# Designing a minibinder against a TUDOR domain-containing protein

The target is the hypervirulence associated protein TUDOR domain-containing protein from leotiomyceta.

Target sequence: MSASANTQSNTVVFSKEGDRPYVTPYVHKPTFRVGDPVYLLNSDGSREGPYEIASLPSAGKCTLSSGSGQPIRNGDEIGTDWVESA

Starting binder: GSLPSLEEMRELFRAALDALESDEDKRYLIRDMIRENESYMSEEERQAARRVMKGLGDEKLQDEAARAFYLAYLRINQ

Here is the predicted structure of the unmutated complex.
């Protein structure tokens, strides 16, 4: 079963009836915008948030703020590979 | 159809990670896999899968993530 978003295909197929599972290394690179709600992913597997994208200083980098406007991680740049849309 | 083994799933997961050039893309793949399977994963299993994002080359973390996805696969196909 494909997870069908109309705009990008994420093909992670563990099984179909009669077929063996496979994983296609097919990544959906998210597009973030200032104000988007996100979770920050921690190294222990937990999530923090939700927070908001406060800025996008460069490709693949963001900064986060809380709902009250407080900078998260002192406003440090965070790789967008460590956030997920809420 | 016959069910694959956990070892087959481990091999598939490792191969998928190895096919990607960058650590960022590997992390995006893991997030995509979690999103695709989340309704068949417990929170503990999702956390186990997320932990490999910090240790992309760590065999124990790879195995735990693959196990989490394997259990989702079994639930989808039982």

All structures and binding changes here are computed predictions, not experimental observations.

## Step 1: L20→F and R31→F

Together, L20→F and R31→F appear inconsequential for predicted binding, so the starting design remains the incumbent. Binder F20 keeps target V27 but loses P25. In helix 2, F31 gives up arginine's hydrogen bonds to the target backbone at T80 and V83, and lies against L41 and D81 through E84. Gains and losses may cancel.

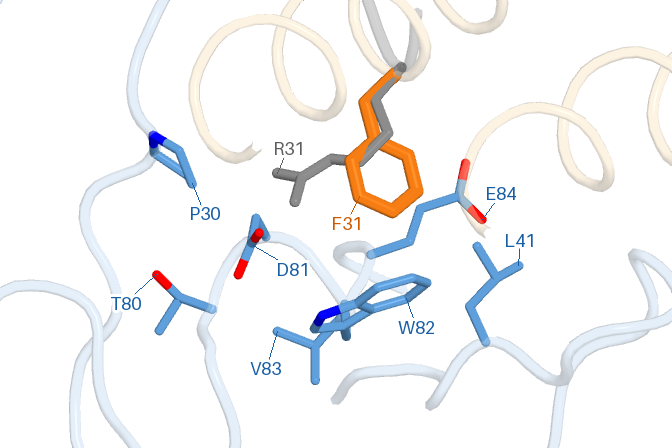
R31→F near target L41, T80 and V83, with the old side chain gray, the new one orange and target residues blue. Only one of the repeated predictions is pictured each time, with dashes for its possible hydrogen bonds; only those that persist from model to model count as bonds in the text.

## Step 2: R50→K

Predicted affinity following R50→K turns out much lower. Binder R50, in helix 3, hydrogen-bonds to the backbone of target G45 and rests against target R47 despite their like charges. With lysine, no reliable complex emerges. Since the charge is preserved, arginine's flat, hydrogen-bonding guanidinium group is probably what matters.

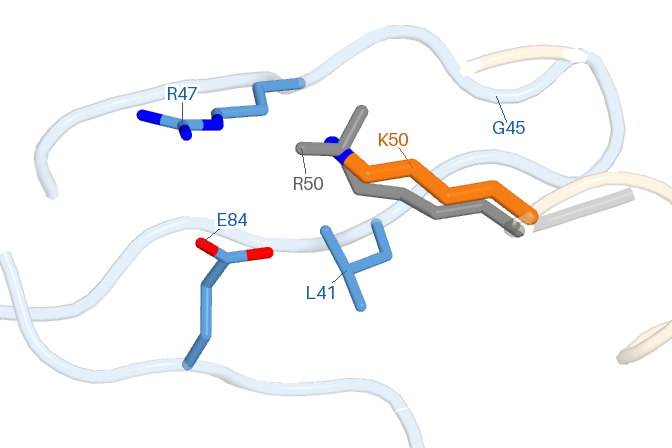
R50→K beside target L41, G45, R47 and E84.

## Step 3: L20→A and M53→Q

Introducing L20→A and M53→Q is expected to lower binding. In the incumbent, L20 covers target P25 and V27, while M53 meets target L41 and W82. The variant cannot be placed confidently. Both swaps remove hydrophobic surface, so either could be responsible.

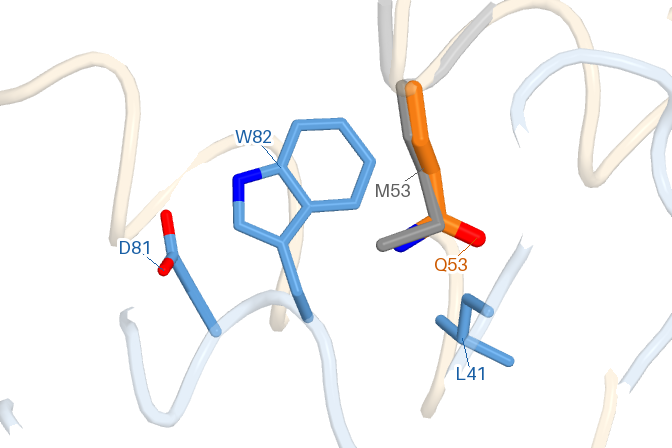
M53→Q beside target L41, D81 and W82.

## Step 4: E8→Q and L29→F

According to the prediction, E8→Q with L29→F makes the binder worse at holding the target. Glutamine cannot keep E8's salt bridge to target R20, and phenylalanine adds bulk where L29 only grazes target V23, T24 and V27. The binding mode becomes uncertain, and the two effects cannot be separated.

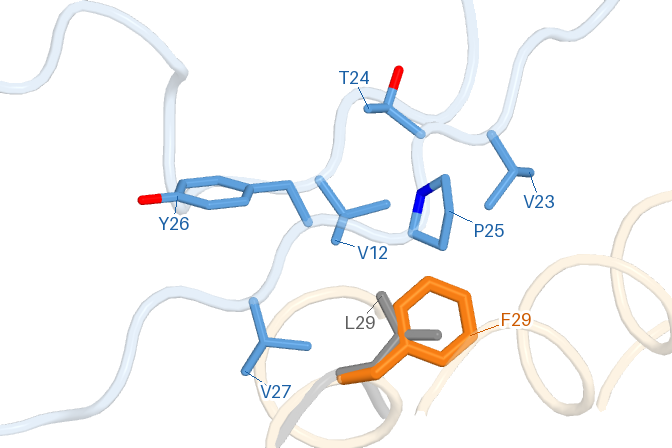
L29→F near target V23, T24 and V27.

## Step 5: E8→K and R27→K

E8→K with R27→K appears detrimental to predicted binding. The first swap puts a positive charge where the binder paired with target R20. The second replaces an arginine that forms a salt bridge with target D81 and leans on W82. Either could hurt, but no dependable structure shows which.

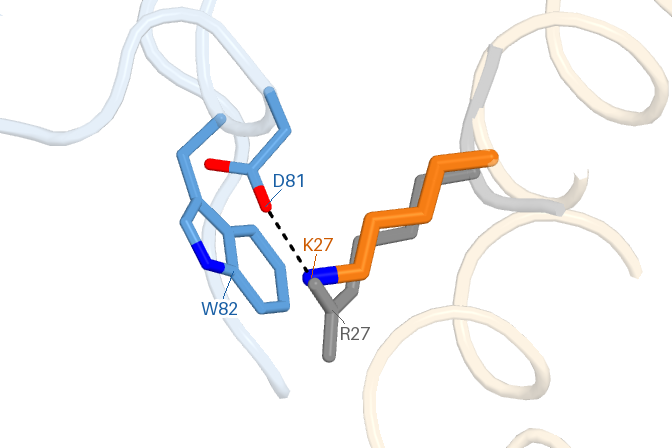
R27→K beside target D81 and W82.

## Step 6: A16→K

Modelled affinity following A16→K turns out lower. Binder A16, in helix 1, sits against target V23, and the lysine variant finds no convincing placement. A long, charged side chain probably fits poorly in this close, nonpolar contact.

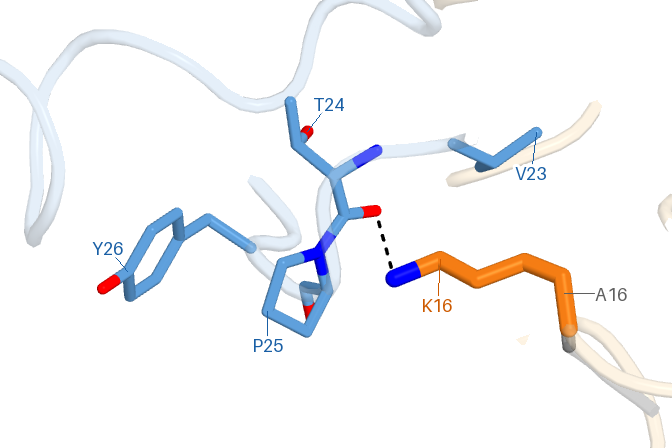
A16→K beside target V23, T24, P25 and Y26.

## Step 7: R31→L

Introducing R31→L is predicted to raise binding, and this design becomes the incumbent. Leucine gives up the hydrogen bonds to the target backbone at T80 and V83 and settles against L41 and D81. A compact hydrophobic group may suit this spot better than a flexible, charged one. Phenylalanine also reached L41 in step 1, but its companion swap obscures the comparison.

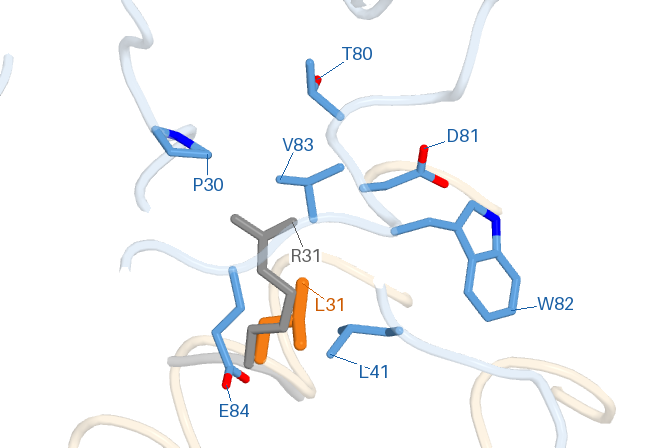
R31→L among target L41, T80, D81 and V83.

## Step 8: E24→I and R51→K

By prediction, E24→I with R51→K leaves the binder no better or worse at holding the target. Binder position 24 still touches target D81, and position 51 still touches target D44. Both seem to tolerate these replacements, but neither swap is carried forward.

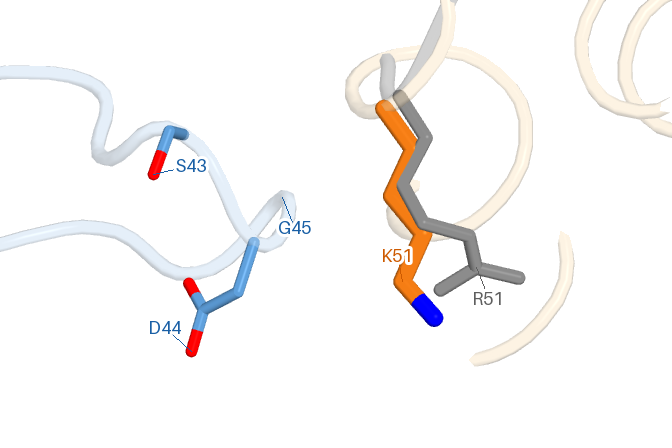
R51→K beside target S43, D44 and G45.

## Step 9: E24→D and R50→D

E24→D with R50→D appears highly detrimental to predicted binding. The first shortens an acid next to target D81. The second removes the arginine that hydrogen-bonds to target G45 and brings a negative charge near E84. No trustworthy complex results. Step 2 makes position 50 the likelier cause.

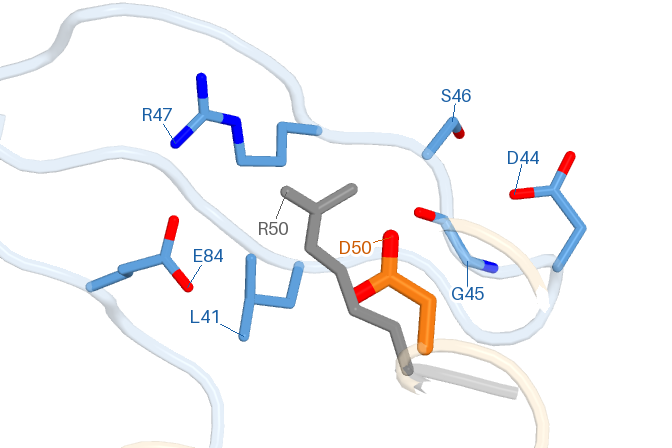
R50→D, laid onto the earlier design's pose, near target G45, R47 and E84.

## Step 10: L31→G

Computed affinity following L31→G turns out lower. Glycine keeps no lasting contact where leucine met target L41 and D81, and it may also loosen helix 2. A new hydrogen bond from binder R51 to the target D44 backbone does not compensate. The gain in step 7 therefore seems to involve leucine itself, beyond the removal of arginine.

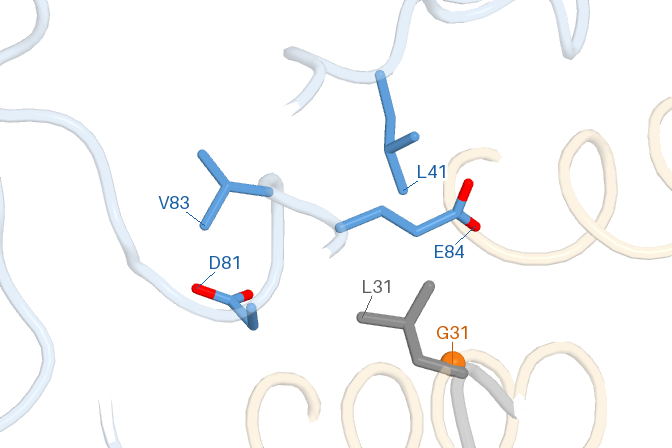
L31→G near target L41, D81, V83 and E84.

## Step 11: D32→N and Q47→R

Introducing D32→N and Q47→R is expected to raise binding, and both enter the incumbent. Where D32 only brushed target H28, N32 rests against it and hydrogen-bonds to its backbone; an amide can donate as well as accept such bonds. The binder's longer R47 keeps target G45 and adds S46. Either swap, or both, may supply the gain.

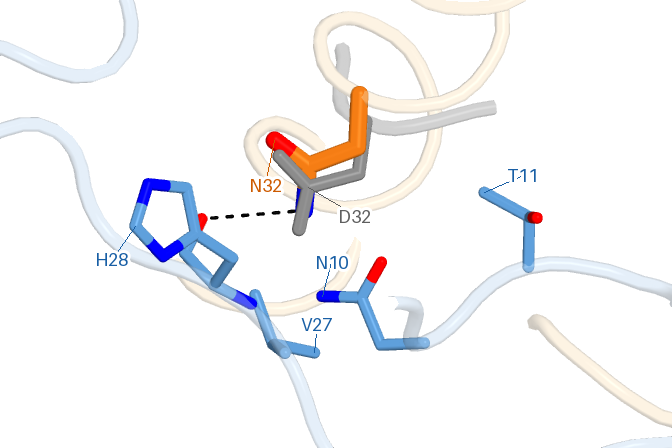
D32→N near target N10, T11, V27 and H28.

## Step 12: L12→R and R27→Y

According to the prediction, L12→R with R27→Y makes the binder far worse at holding the target. Binder L12 nestled among target V12, P21 and V23, whereas arginine only skims V23. Y27 hydrogen-bonds to the target backbone at D81 and V83 but forfeits the D81 salt bridge and the W82 contact. Binder Y28 also loses its hydrogen bond to target T80. The new bonds seem a poor exchange.

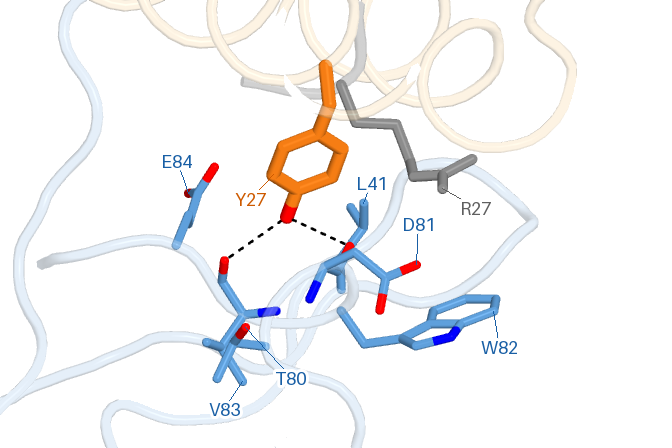
R27→Y among target L41, D81, W82 and V83.

## Step 13: A16→M and R50→W

A16→M with R50→W appears very damaging to predicted binding. Methionine may crowd target V23. Tryptophan cannot reproduce the salt bridge that binder R50 now makes with target E84, and may disturb the G45 backbone bond. The complex is too uncertain to inspect, but both positions have already proved sensitive.

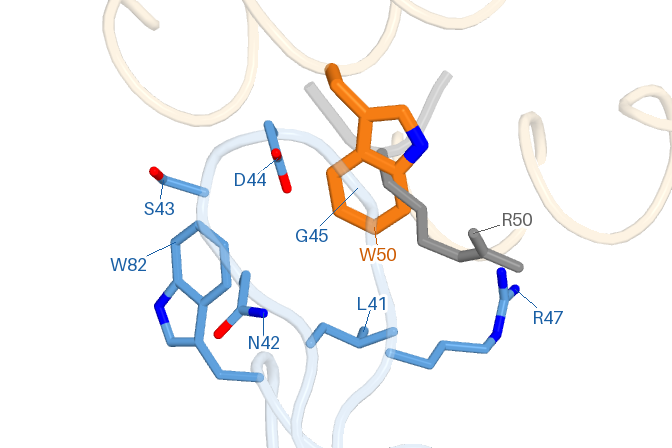
R50→W near target L41, G45, R47 and W82.

## Step 14: R51→P and Y73→F

Predicted affinity following R51→P and Y73→F turns out much lower. Binder R51 touched target D44, and Y73, in helix 4, touched target F14. The variant has no well-defined docking. Proline is the stronger suspect, since it can distort helix 3 right beside R50, while Y73→F removes only a hydroxyl.

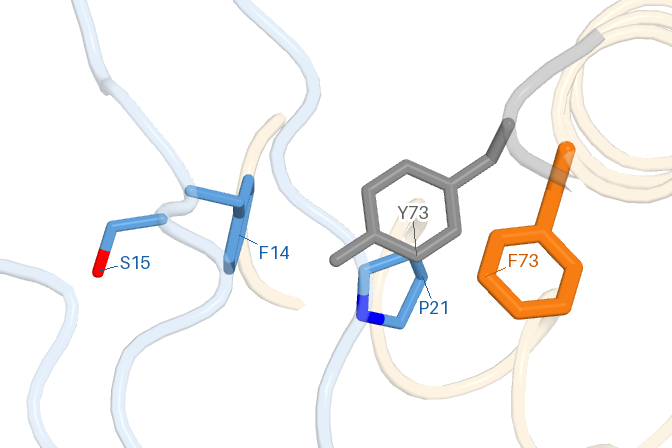
Y73→F near target F14, S15 and P21.

## Step 15: A16→Y and R35→L

Introducing A16→Y and R35→L is predicted to lower binding sharply. Tyrosine puts a large ring where alanine met target V23, and leucine replaces an arginine only lightly touching target S85. No credible complex emerges. Crowding at position 16 would fit the lysine and methionine results, though R35→L may contribute.

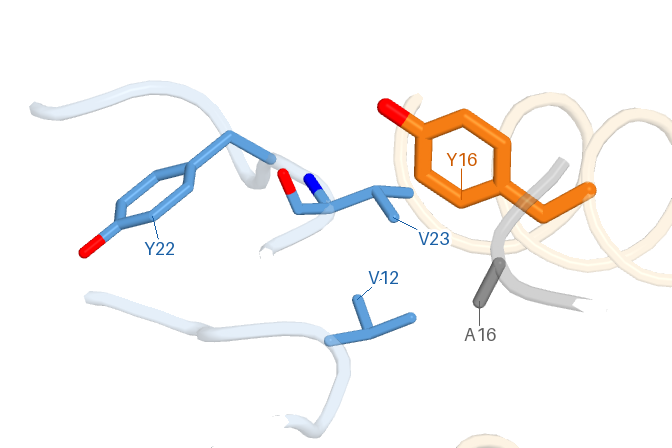
A16→Y, laid onto the earlier design's pose, near target V12, Y22 and V23.

## Step 16: E36→D and M53→N

In the prediction, E36→D with M53→N makes the binder much worse at holding the target. The shorter D36 loses glutamate's hydrogen bond to target S9. N53 keeps target W82 but no longer reaches L41, and binder N77 loses target K16. As in step 3, a polar residue at position 53 accompanies a loss, though never as the only swap.

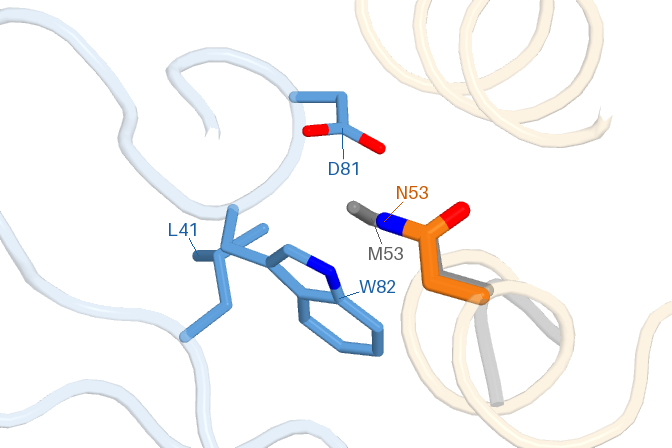
M53→N beside target L41, D81 and W82.

## Step 17: L12→D and K54→F

L12→D with K54→F appears highly beneficial to predicted binding, and the pair joins the incumbent. Binder D12 retains target P21 and V23, drops V12, and hydrogen-bonds to the Y22 backbone. Where K54 touched only target S43, F54 spreads across L41, N42, S43 and W82, plausibly burying more nonpolar surface.

The binder also shifts. Its P4 and M9 now meet target Y22 and its F13 meets V23, while M9 leaves target F14 and L31 leaves L41. Neither swap can take sole credit.

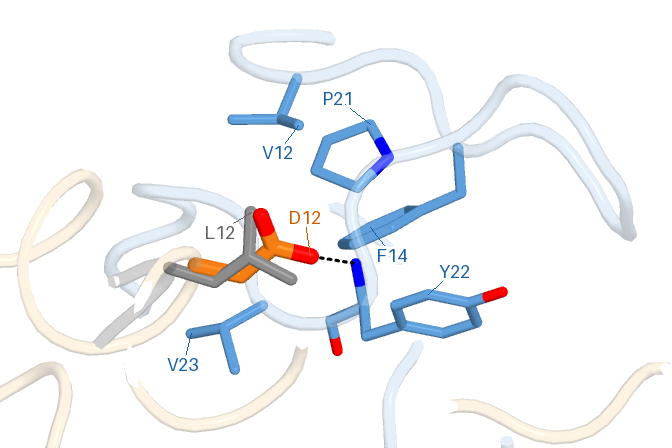
L12→D near target V12, P21, Y22 and V23.

## Step 18: D12→R and F54→H

Modelled affinity following D12→R and F54→H turns out far lower. Binder R12 loses the backbone bond to target Y22 and only grazes V12 and P21, while binder A16 loses target V23. The more polar H54 keeps target N42, S43 and W82 but not L41. Both could matter; arginine at position 12 also made little contact in step 12.

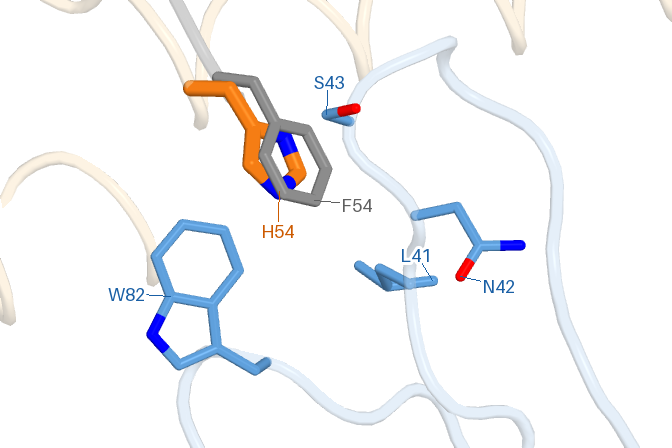
F54→H beside target L41, N42, S43 and W82.

## Step 19: L20→R

Introducing L20→R is expected to lower binding. The binder's new arginine keeps target P25 and V27 and even hydrogen-bonds to the P25 backbone. However, binder P4 and M9 lose target Y22, as does D12's hydrogen bond. New contacts with target F14 and S15 apparently cannot make up for this, suggesting that a local gain can cost more elsewhere.

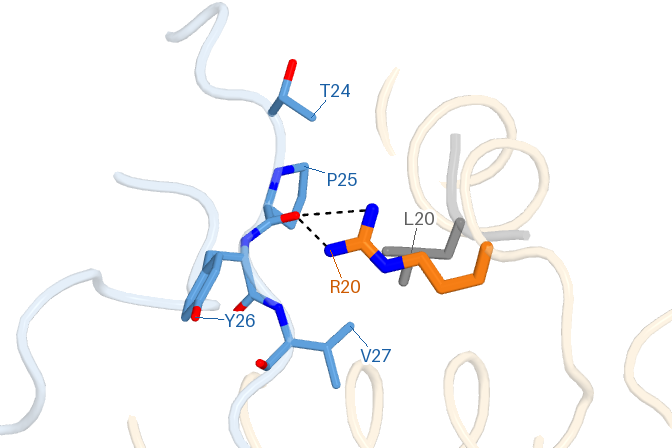
L20→R beside target T24, P25, Y26 and V27.

## What the target wants from a binder

The best design comes from step 17. It carries L12→D, R31→L, D32→N, Q47→R and K54→F, and is predicted to bind far better than the start, with a confidently modelled interface.

Final binder: GSLPSLEEMREDFRAALDALESDEDKRYLILNMIRENESYMSEEERRAARRVMFGLGDEKLQDEAARAFYLAYLRINQ

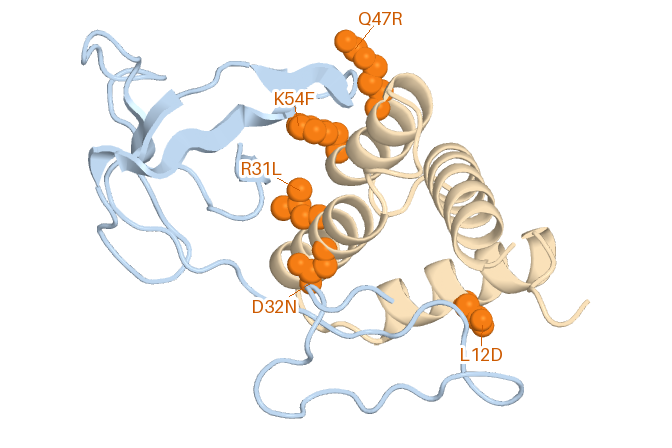
The whole final complex, with the target pale blue, the binder pale orange and side chains that differ from the start as orange spheres.

Along target P21 to V27, the predictions favor a small alanine at binder position 16, leucine at 20, and an aspartate at 12 that reaches the Y22 backbone. In helix 2, they favor R27 paired with target D81, Y28 bonded to T80, a compact hydrophobic residue at 31, and N32 at the H28 backbone.

In helix 3, they favor hydrophobic M53 and F54 over target L41 and W82, and arginine specifically at 50, linking target G45 and E84. Binder R47 extends this contact to target S46. The preferences at 12, 27, 32, 47, 53 and 54 rest on paired swaps and are less certain, and Y28 is never varied.

The predictions argue against replacing R50, enlarging A16, putting arginine at 12 or 20, leaving 31 without a side chain, making 53 or 54 polar, or placing proline in helix 3.